# Designing a minibinder for a DUF7673 family protein

The target is a DUF7673 family protein from Burkholderiaceae, and the sequence used here may represent a single domain of it. Its binding site spans helices and loops, mixing aromatic and aliphatic side chains with charged groups and a glycine-rich stretch.

Target sequence: MNYTANQHRASRLKKLPPLRERFATDSGAQAAHRLFDICWRHAGGSTSPVAEFLVGLYNKNYAGGDPAWLCKWTDDATFDDIIATMRWIRANSQYEIHHVCSGDGGAVMLELMQRFELWPRREPE

Starting binder, 72 residues: MSKKEKREELLRIAEKLYKEAKEAGDEDSALAFKLLIDDLKISEDPDLDTIAPVMVELYIEFMESIAEKEAQ

Modelled complex:
């Protein structure tokens, strides 16, 4: 079994876990959760920069999100959610971004990285 | 095995594998194990039916990576 193979694996998390209860009235956490939801419902295209943004908030060595793309090629609602997410993580640096998801936030982040082919990192040859 | 006992056993295994991955310089595997450790420690009610198979898969991939390097 070779993890770097081109095979797409079936998603183990079919349904995105809901927003974590402690953040139920937190508009920034709600914004972040909507960004995860967009990535869960759509693959490729304009969602790839959003996925890279979320992964980069967790670990810069895997992605970073292209600022030009996030600014120019997202709709107003998605852009507002990106700004709110950045404000939330800045104000809540004791958490990881995927902690906005209830239960299995770490599994959510890993699944996101796998769906968008951001994990594992391929070494340049 | 109770859910609490299964959770604790998975956590011990994940922490061991995380350390081994770090020692081997396998940062990709280490990150994946760390994400599962986070769930096992922080979640009020982790989905062990999801976490356990993912951990087994990651373990197999990690061991195969080591074996391939030793065979070269």
């Amino acid at each position: 079994m070779n993890y770097t193979a081109n095979q797409h694996r079936a998603s183990r998390l079919k349904k995105l876990p809901p927003l974590r209860e402690r953040f139920a009235t937190d508009s920034g956490a709600q914004a972040a959760h909507r960004l995860f939801d967009i990535c869960w419902r759509h693959a490729g295209g304009s969602t790839s920069p959003v996925a890279e943004f979320l992964v980069g908030l967790y670990n810069k060595n895997y992605a970073g999100g292209d600022p030009a793309w996030l600014c120019k090629w997202t709709d107003d609602a998605t852009f507002d959610d990106i700004i709110a997410t950045m404000r939330w993580i800045r104000a809540n640096s004791q958490y990881e971004i995927h902690h906005v998801c209830s239960g299995d936030g770490g599994a959510v982040m890993l699944e996101l990285m796998q769906r968008f082919e951001l994990w594992p990192r391929r070494e340049p040859e | 095995m109770s859910k609490k006992e299964k959770r604790e056993e998975l956590l011990r295994i994940a922490e061991k594998l995380y350390k081994e991955a770090k020692e081997a310089g396998d940062e990709d595997s280490a990150l994946a194990f760390k994400l599962l450790i986070d769930d096992l420690k922080i979640s009020e009610d982790p989905d062990l039916d999801t976490i356990a198979p993912v951990m087994v898969e990651l373990y197999i991939e990690f061991m195969e990576s080591i074996a391939e390097k030793e065979a070269q």

Every structure and effect on binding described here comes from computation, not experiment. The binder meets the target mainly through its second and third helices and the loop between them. Each trial makes one or more swaps in the best binder so far, called the reference, and only a variant that outranks the reference replaces it.

## Trial 1: D28I/A32F

Both swaps lie in helix 2. Binder Asp28 hydrogen-bonds to target Tyr62 and the Arg121 backbone, rests against Trp119 and Pro120, and bonds to Trp119 through its own backbone. Binder Ala32 touches target Leu110 and Trp119.

The variant is predicted to bind more weakly. The pose shifts, leaving Ile28 against target Tyr3 and Pro120 without the hydrogen bonds, while Phe32 adds contacts with target Tyr3 and Asn6. Lost polar anchoring or added bulk could be responsible.

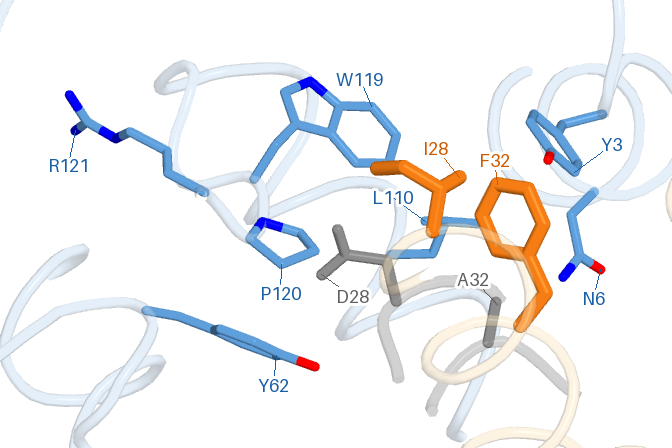
D28I/A32F near target Tyr62, Leu110 and Trp119, with old side chains gray, new ones orange and target residues blue. These views use one predicted model apiece and draw its polar contacts as dashes; only those that persist from model to model count as bonds in the text.

## Trial 2: I42A/T50I

Binder Ile42, in helix 2, only grazes target Arg20 and His99. Thr50, in helix 3, lies against target Leu13.

The pair is predicted to boost binding and becomes the reference. Ala42 has no persistent target contact, Ile50 still meets Leu13, and binder Asp38 loses its hydrogen bond to target His99. These contacts do not clearly explain the gain.

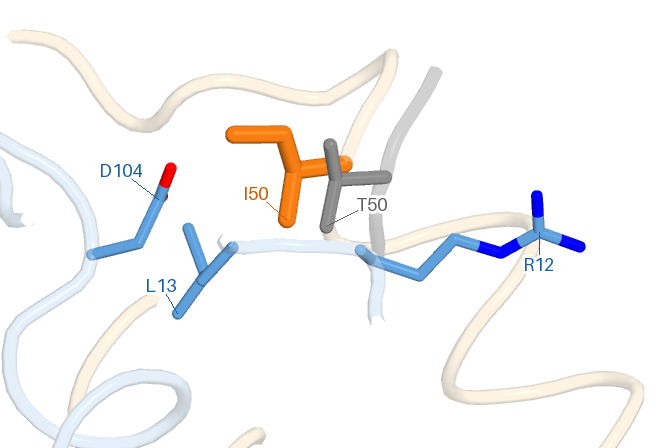
T50I beside target Arg12, Leu13 and Asp104.

## Trial 3: D28K

This swap puts a long, positive side chain in place of binder Asp28, which hydrogen-bonds with target Tyr62, Trp119 and Arg121.

The variant ranks far lower, and no reliable complex is predicted. Lysine cannot accept hydrogen bonds as a carboxylate does, and its charge probably suits the surroundings of Arg121 poorly.

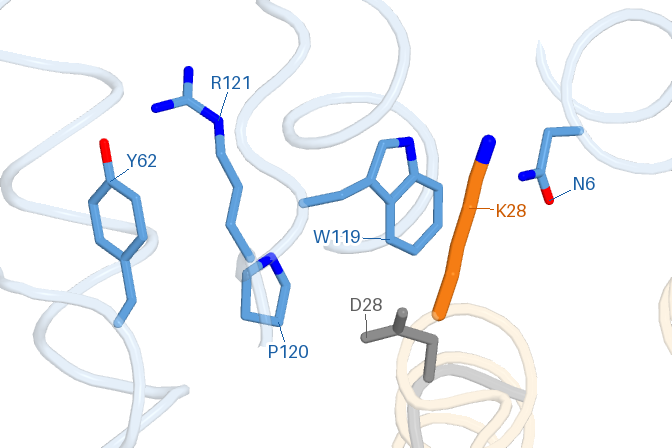
D28K among target Tyr62, Trp119, Pro120 and Arg121.

## Trial 4: E57K

Binder Glu57, in helix 3, forms a salt bridge with target Arg12. The swap reverses its charge.

Binding is predicted to diminish. Lys57 touches target His8 instead, and the salt bridge is gone. An acidic residue likely complements this arginine-bearing target helix better.

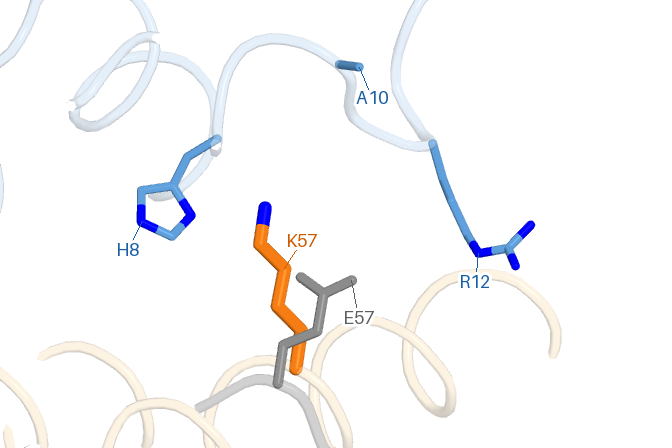
E57K near target His8, Ala10 and Arg12.

## Trial 5: K6V/D39N

Binder Lys6, in helix 1, makes no regular contact with the target. Asp39, in helix 2, hydrogen-bonds to the backbone of target Gly106 and Ala107, despite lying near the like-charged Asp104.

This variant is inferior by the score. Val6 remains off the interface, and Asn39 bonds to the backbone of target Gly105 and Gly106. A carboxylate may suit these backbone NH groups well enough to outweigh the nearby repulsion, although the effect of K6V cannot be separated out.

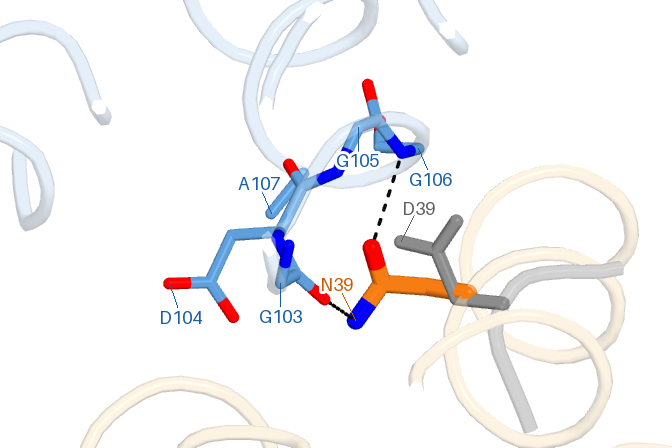
D39N beside target residues Gly103 through Ala107.

## Trial 6: D39W

Tryptophan replaces binder Asp39, which nestles against target Asp104 and Gly106 and bonds to the backbone there.

The design ranks much lower, with no dependable placement on the target. The large indole probably cannot fit so close to the backbone, and it cannot accept aspartate's hydrogen bonds.

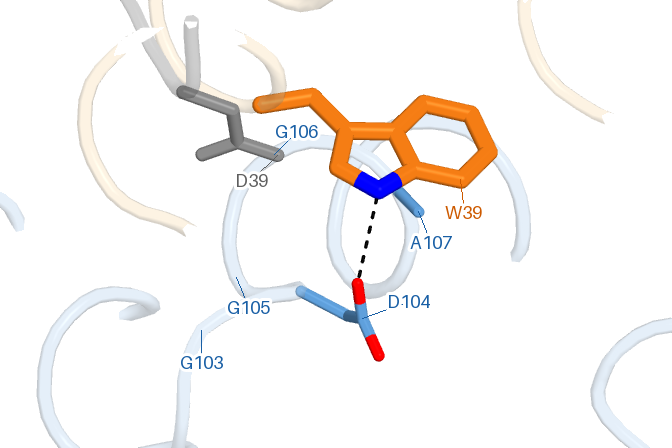
D39W at the target segment from Gly103 to Ala107.

## Trial 7: D28K/P53E/E61H

Binder Asp28 holds its hydrogen-bond network around target Tyr62. In helix 3, Pro53 touches target Arg12, and Glu61 forms a salt bridge with target Arg9.

The combination is far inferior by the score, and its binding mode is uncertain. D28K alone behaved the same way, so this result says little about the other two swaps.

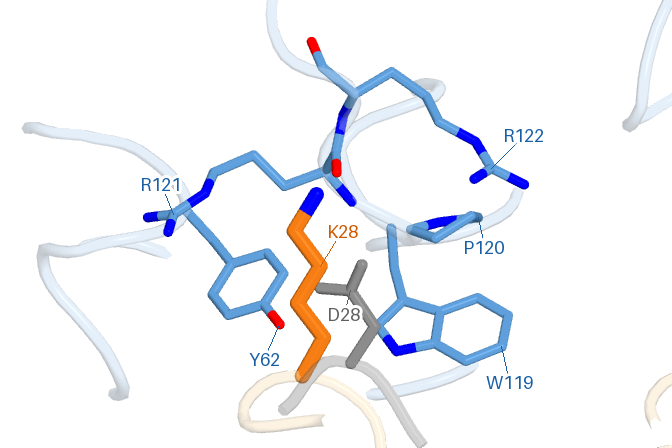
D28K, with the variant overlaid on the earlier pose, near target Tyr62, Trp119 and Arg121.

## Trial 8: L35V

Binder Leu35, in helix 2, sits among target Tyr58, Gly106, Met109 and Leu110. Valine is also hydrophobic, but is shorter and branches next to the backbone.

The swap is predicted to diminish binding sharply, and no convincing complex emerges. Valine probably cannot reach far enough to fill this pocket, and it is also less favorable in a helix.

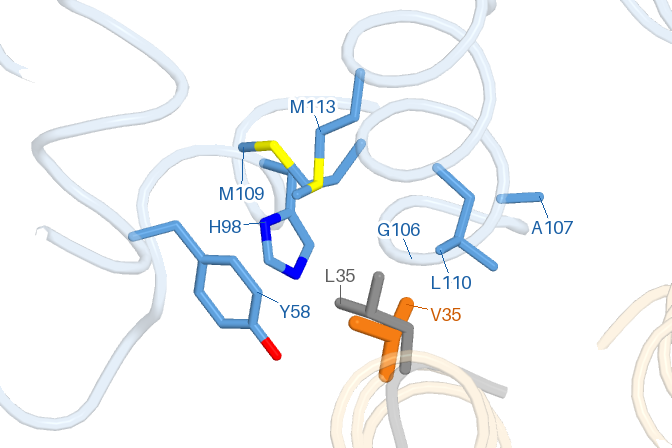
L35V facing target Tyr58, Gly106, Met109 and Leu110.

## Trial 9: P46V/L58I/E61H

Binder Pro46, in the loop, brushes target Asp104. In helix 3, Leu58 contacts target Leu110 and Trp119, while Glu61 pairs with target Arg9.

The variant is predicted to bind more tightly, and all three swaps carry forward. Val46 remains peripheral, Ile58 keeps only Leu110, and His61 now lies against target Trp119 and Pro120. Binder Asp45 also gains a hydrogen bond to target Ser102. Ring-to-ring packing by histidine may repay the lost salt bridge, but no swap can be credited individually.

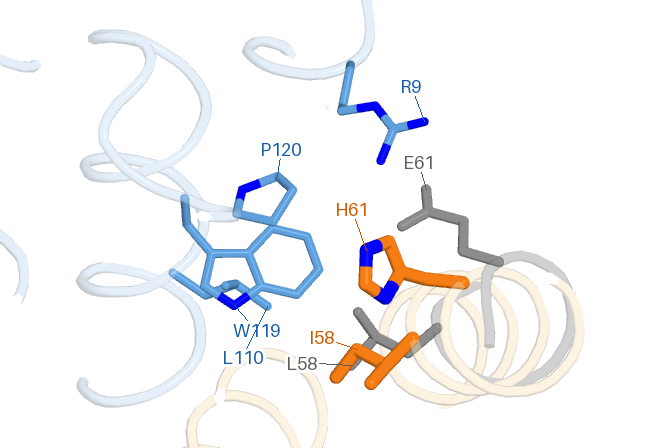
E61H and L58I with target Arg9, Leu110, Trp119 and Pro120.

## Trial 10: L31M/D39L/H61W

Binder Leu31, in helix 2, contacts target Tyr58, Asn59, Tyr62 and Met113. Asp39 bonds to the target backbone from Gly105 to Ala107, and His61 touches target Trp119 and Pro120.

The result ranks far below the reference and lacks a trustworthy pose. Leucine at 39 cannot make the side-chain hydrogen bonds, a plausible cause given D39W, though either other swap may contribute.

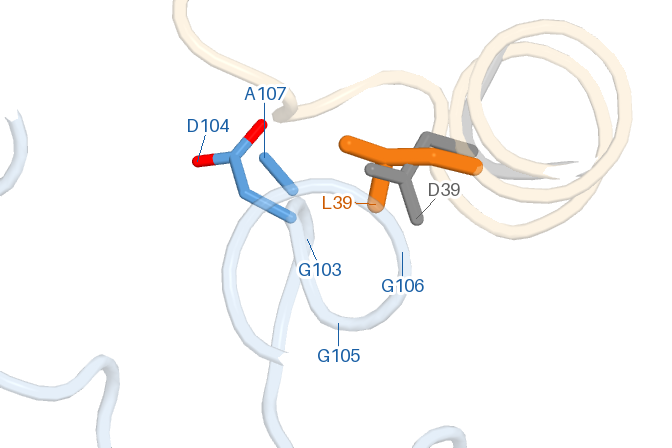
D39L, with the variant superimposed on the earlier pose, beside target Gly103 through Ala107.

## Trial 11: L35N/I51W/K69H

Binder Leu35 occupies the pocket by target Tyr58, Met109 and Leu110. In helix 3, Ile51 skims target Asp104 and Ala107, and Lys69 has no stable target contact.

Much weaker binding is predicted, with no well-defined complex. A short polar amide seems ill suited to the greasy pocket, but the bulk of Trp51 could also interfere.

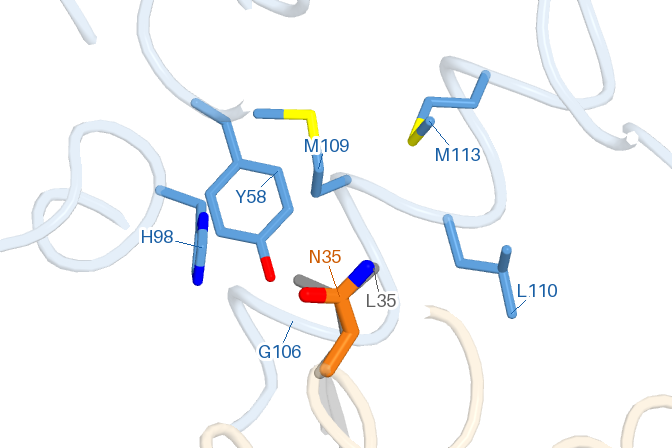
L35N, with the variant placed on the earlier pose, near target Tyr58, Met109 and Leu110.

## Trial 12: E27R

Binder Glu27, in helix 2, makes only glancing contact with target Tyr62.

The variant ranks lower. Arg27 lies near target Arg121, suggesting charge repulsion. Elsewhere, binder Leu36 loses contact with target Ala107, and binder Asp38 gains a hydrogen bond to target Tyr58 while approaching the like-charged Glu96.

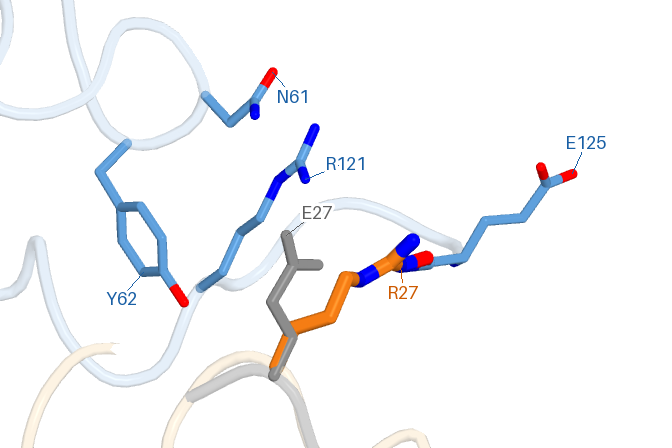
E27R near target Asn61, Tyr62, Arg121 and Glu125.

## Trial 13: L31W

This swap enlarges binder Leu31, which fits against target Tyr58, Asn59, Tyr62 and Met113.

The design is predicted to bind far more weakly. Trp31 retains Asn59 and Tyr62 but loses Tyr58 and Met113. The bigger side chain thus reaches fewer partners, probably because its rigid ring cannot settle where leucine does.

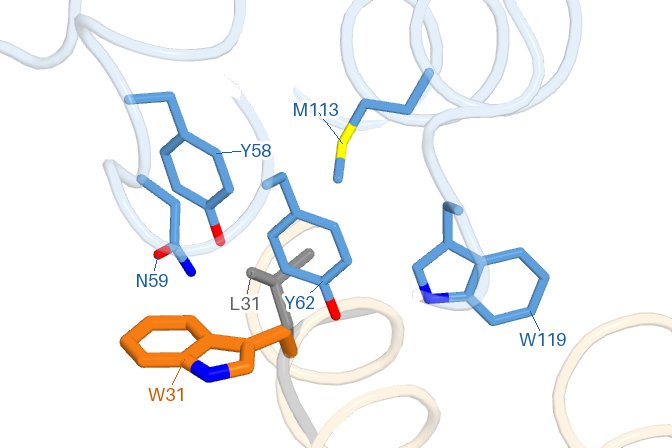
L31W among target Tyr58, Asn59, Tyr62 and Met113.

## Trial 14: S43Y

Binder Ser43, in the loop after helix 2, lightly touches target Arg20 and Gly103.

The tyrosine variant is superior by the score and becomes the reference. Yet Tyr43 makes no consistent target contact in this model. Binder Leu35 gains target His98, while binder Asp45 loses its bond to target Ser102 and binder Glu57 stops packing against target Arg9. The contacts leave the improvement unexplained.

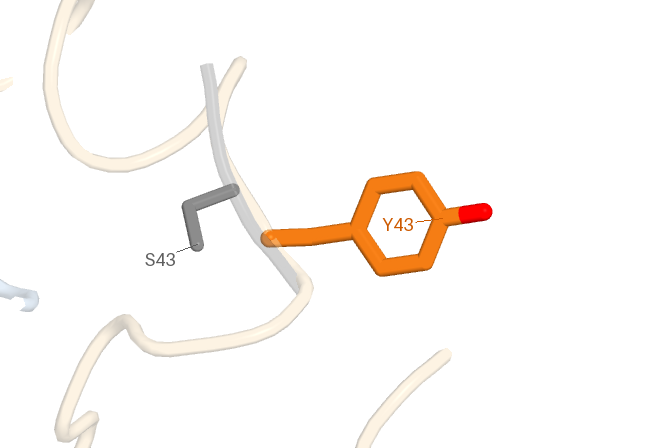
S43Y, with the old binder overlaid on the new pose and no target residue close enough to draw.

## Trial 15: L35Q

Binder Leu35 now touches target Tyr58, His98, Gly106, Met109 and Leu110. Glutamine offers comparable reach with a polar tip.

Predicted binding falls steeply, and the binder cannot be placed with confidence. Length alone appears insufficient, perhaps because burying an amide here costs hydrogen bonds to water that the pocket does not replace.

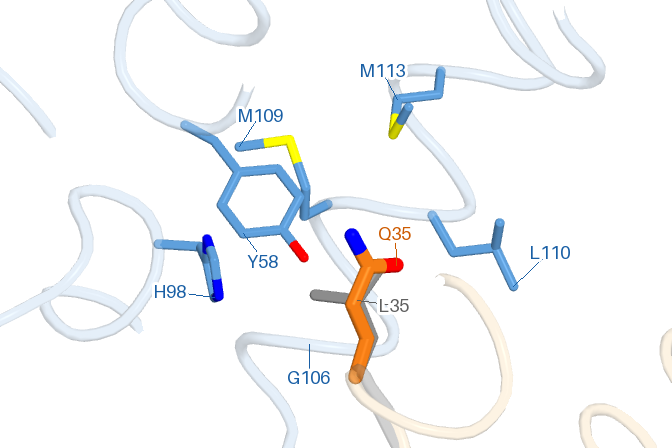
L35Q, with the variant set on the earlier pose, near target Tyr58, His98, Met109 and Leu110.

## Trial 16: L35N/I50P

Binder Leu35 fills the same pocket, and Ile50, in helix 3, contacts target Leu13 and Asp104.

The pair ranks far lower, without a credible binding mode. Asparagine again removes hydrophobic packing at 35, and proline may disturb the helix, so the blame cannot be divided.

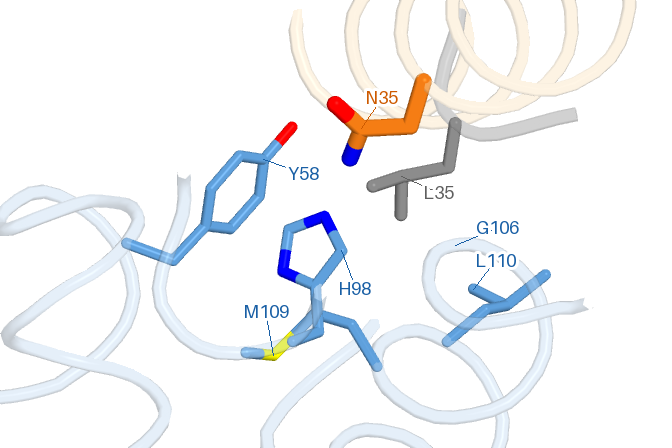
L35N, with the variant overlaid on the earlier pose, facing target Tyr58, His98, Met109 and Leu110.

## Trial 17: L35H

Histidine brings a flat, polar ring to the place binder Leu35 occupies between target Tyr58, Met109 and Leu110.

This swap is greatly inferior by the score, and the model settles on no reliable pose. Together with the valine and glutamine results, it suggests that the pocket needs both leucine's shape and its nonpolar surface.

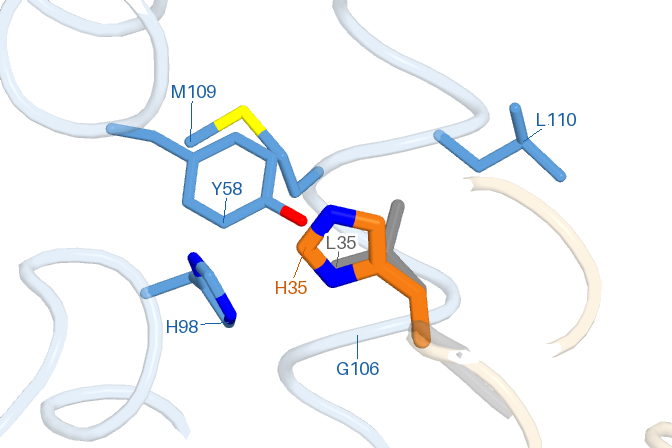
L35H, with the variant superimposed on the earlier pose, beside target Tyr58, His98, Met109 and Leu110.

## Trial 18: A42I

Binder Ala42 has no lasting contact with the target. The swap restores the starting isoleucine, now next to Tyr43.

The variant is predicted to bind more tightly and becomes the reference. Ile42 rests on target His99. Binder Tyr43 now also contacts His99 and hydrogen-bonds to the target Gly105 backbone, and binder Glu57 regains its packing against target Arg9. Isoleucine may help seat the tyrosine, which would make its value depend on its neighbor.

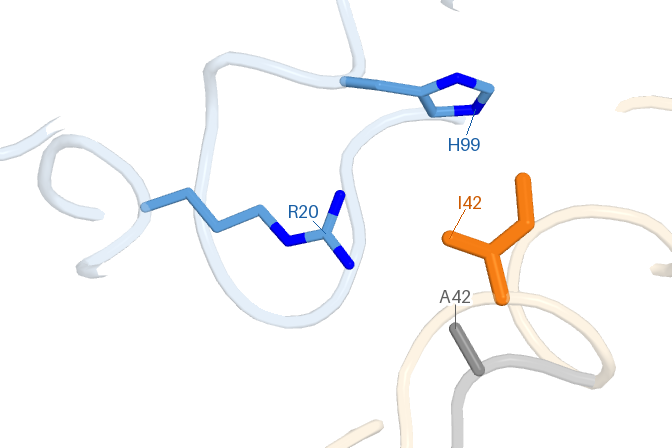
A42I near target Arg20 and His99.

## Trial 19: I50T

Binder Ile50 touches target Leu13 and Asp104. This swap returns it to the starting threonine.

The variant ranks about the same, so the reference keeps Ile50. Thr50 touches the same two residues, suggesting that either β-branched side chain serves here. With both of its swaps now reversed at no apparent cost, the gain in trial 2 may have depended on the surrounding sequence.

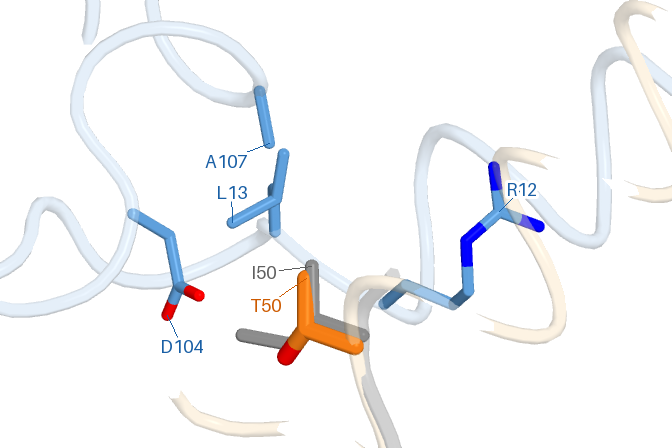
I50T with target Arg12, Leu13, Asp104 and Ala107.

## The final design and what the target favors

The best design is the trial 18 variant, which differs from the start by S43Y/P46V/T50I/L58I/E61H. It ranks far higher than the start, and its interface is predicted with confidence.

Final binder: MSKKEKREELLRIAEKLYKEAKEAGDEDSALAFKLLIDDLKIYEDVDLDIIAPVMVEIYIHFMESIAEKEAQ

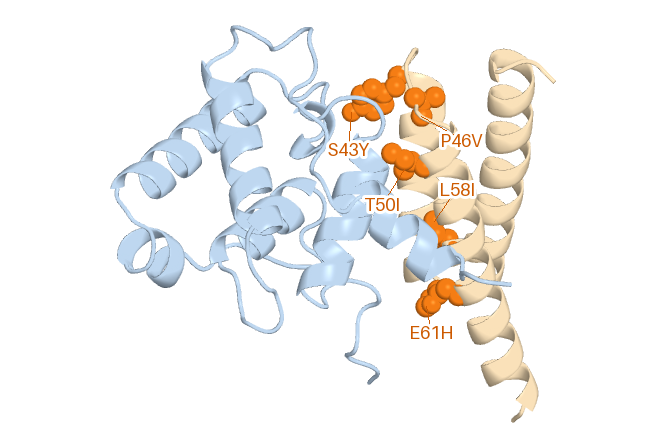
The final complex, with the target pale blue, the binder pale orange and side chains that differ from the start as orange spheres.

The predictions favor an interface built on binder helix 2. Leu35 belongs in the pocket formed by target Tyr58, His98, Gly106, Met109 and Leu110, and Leu31 against target Tyr58, Tyr62 and Met113. Aspartates flank this hydrophobic center: Asp28 bonds to target Tyr62 and the Arg121 backbone, and Asp39 to the target backbone from Gly105 to Ala107.

Around that core, the models favor Ile42 with Tyr43 beside target His99. In the final complex, the tyrosine lies along the target loop and hydrogen-bonds to the Cys101 and Gly105 backbone. Binder position 57 prefers glutamate to lysine opposite target Arg9 and Arg12, while position 50 accepts isoleucine or threonine. His61 against target Trp119 and Pro120 and Ile58 against target Leu110 are supported only as part of a combination with Val46.

The predictions argue against shorter or polar residues at binder position 35, tryptophan at 31, replacing either flanking aspartate, and positive charge at 27, 28 or 57, where the target presents arginines.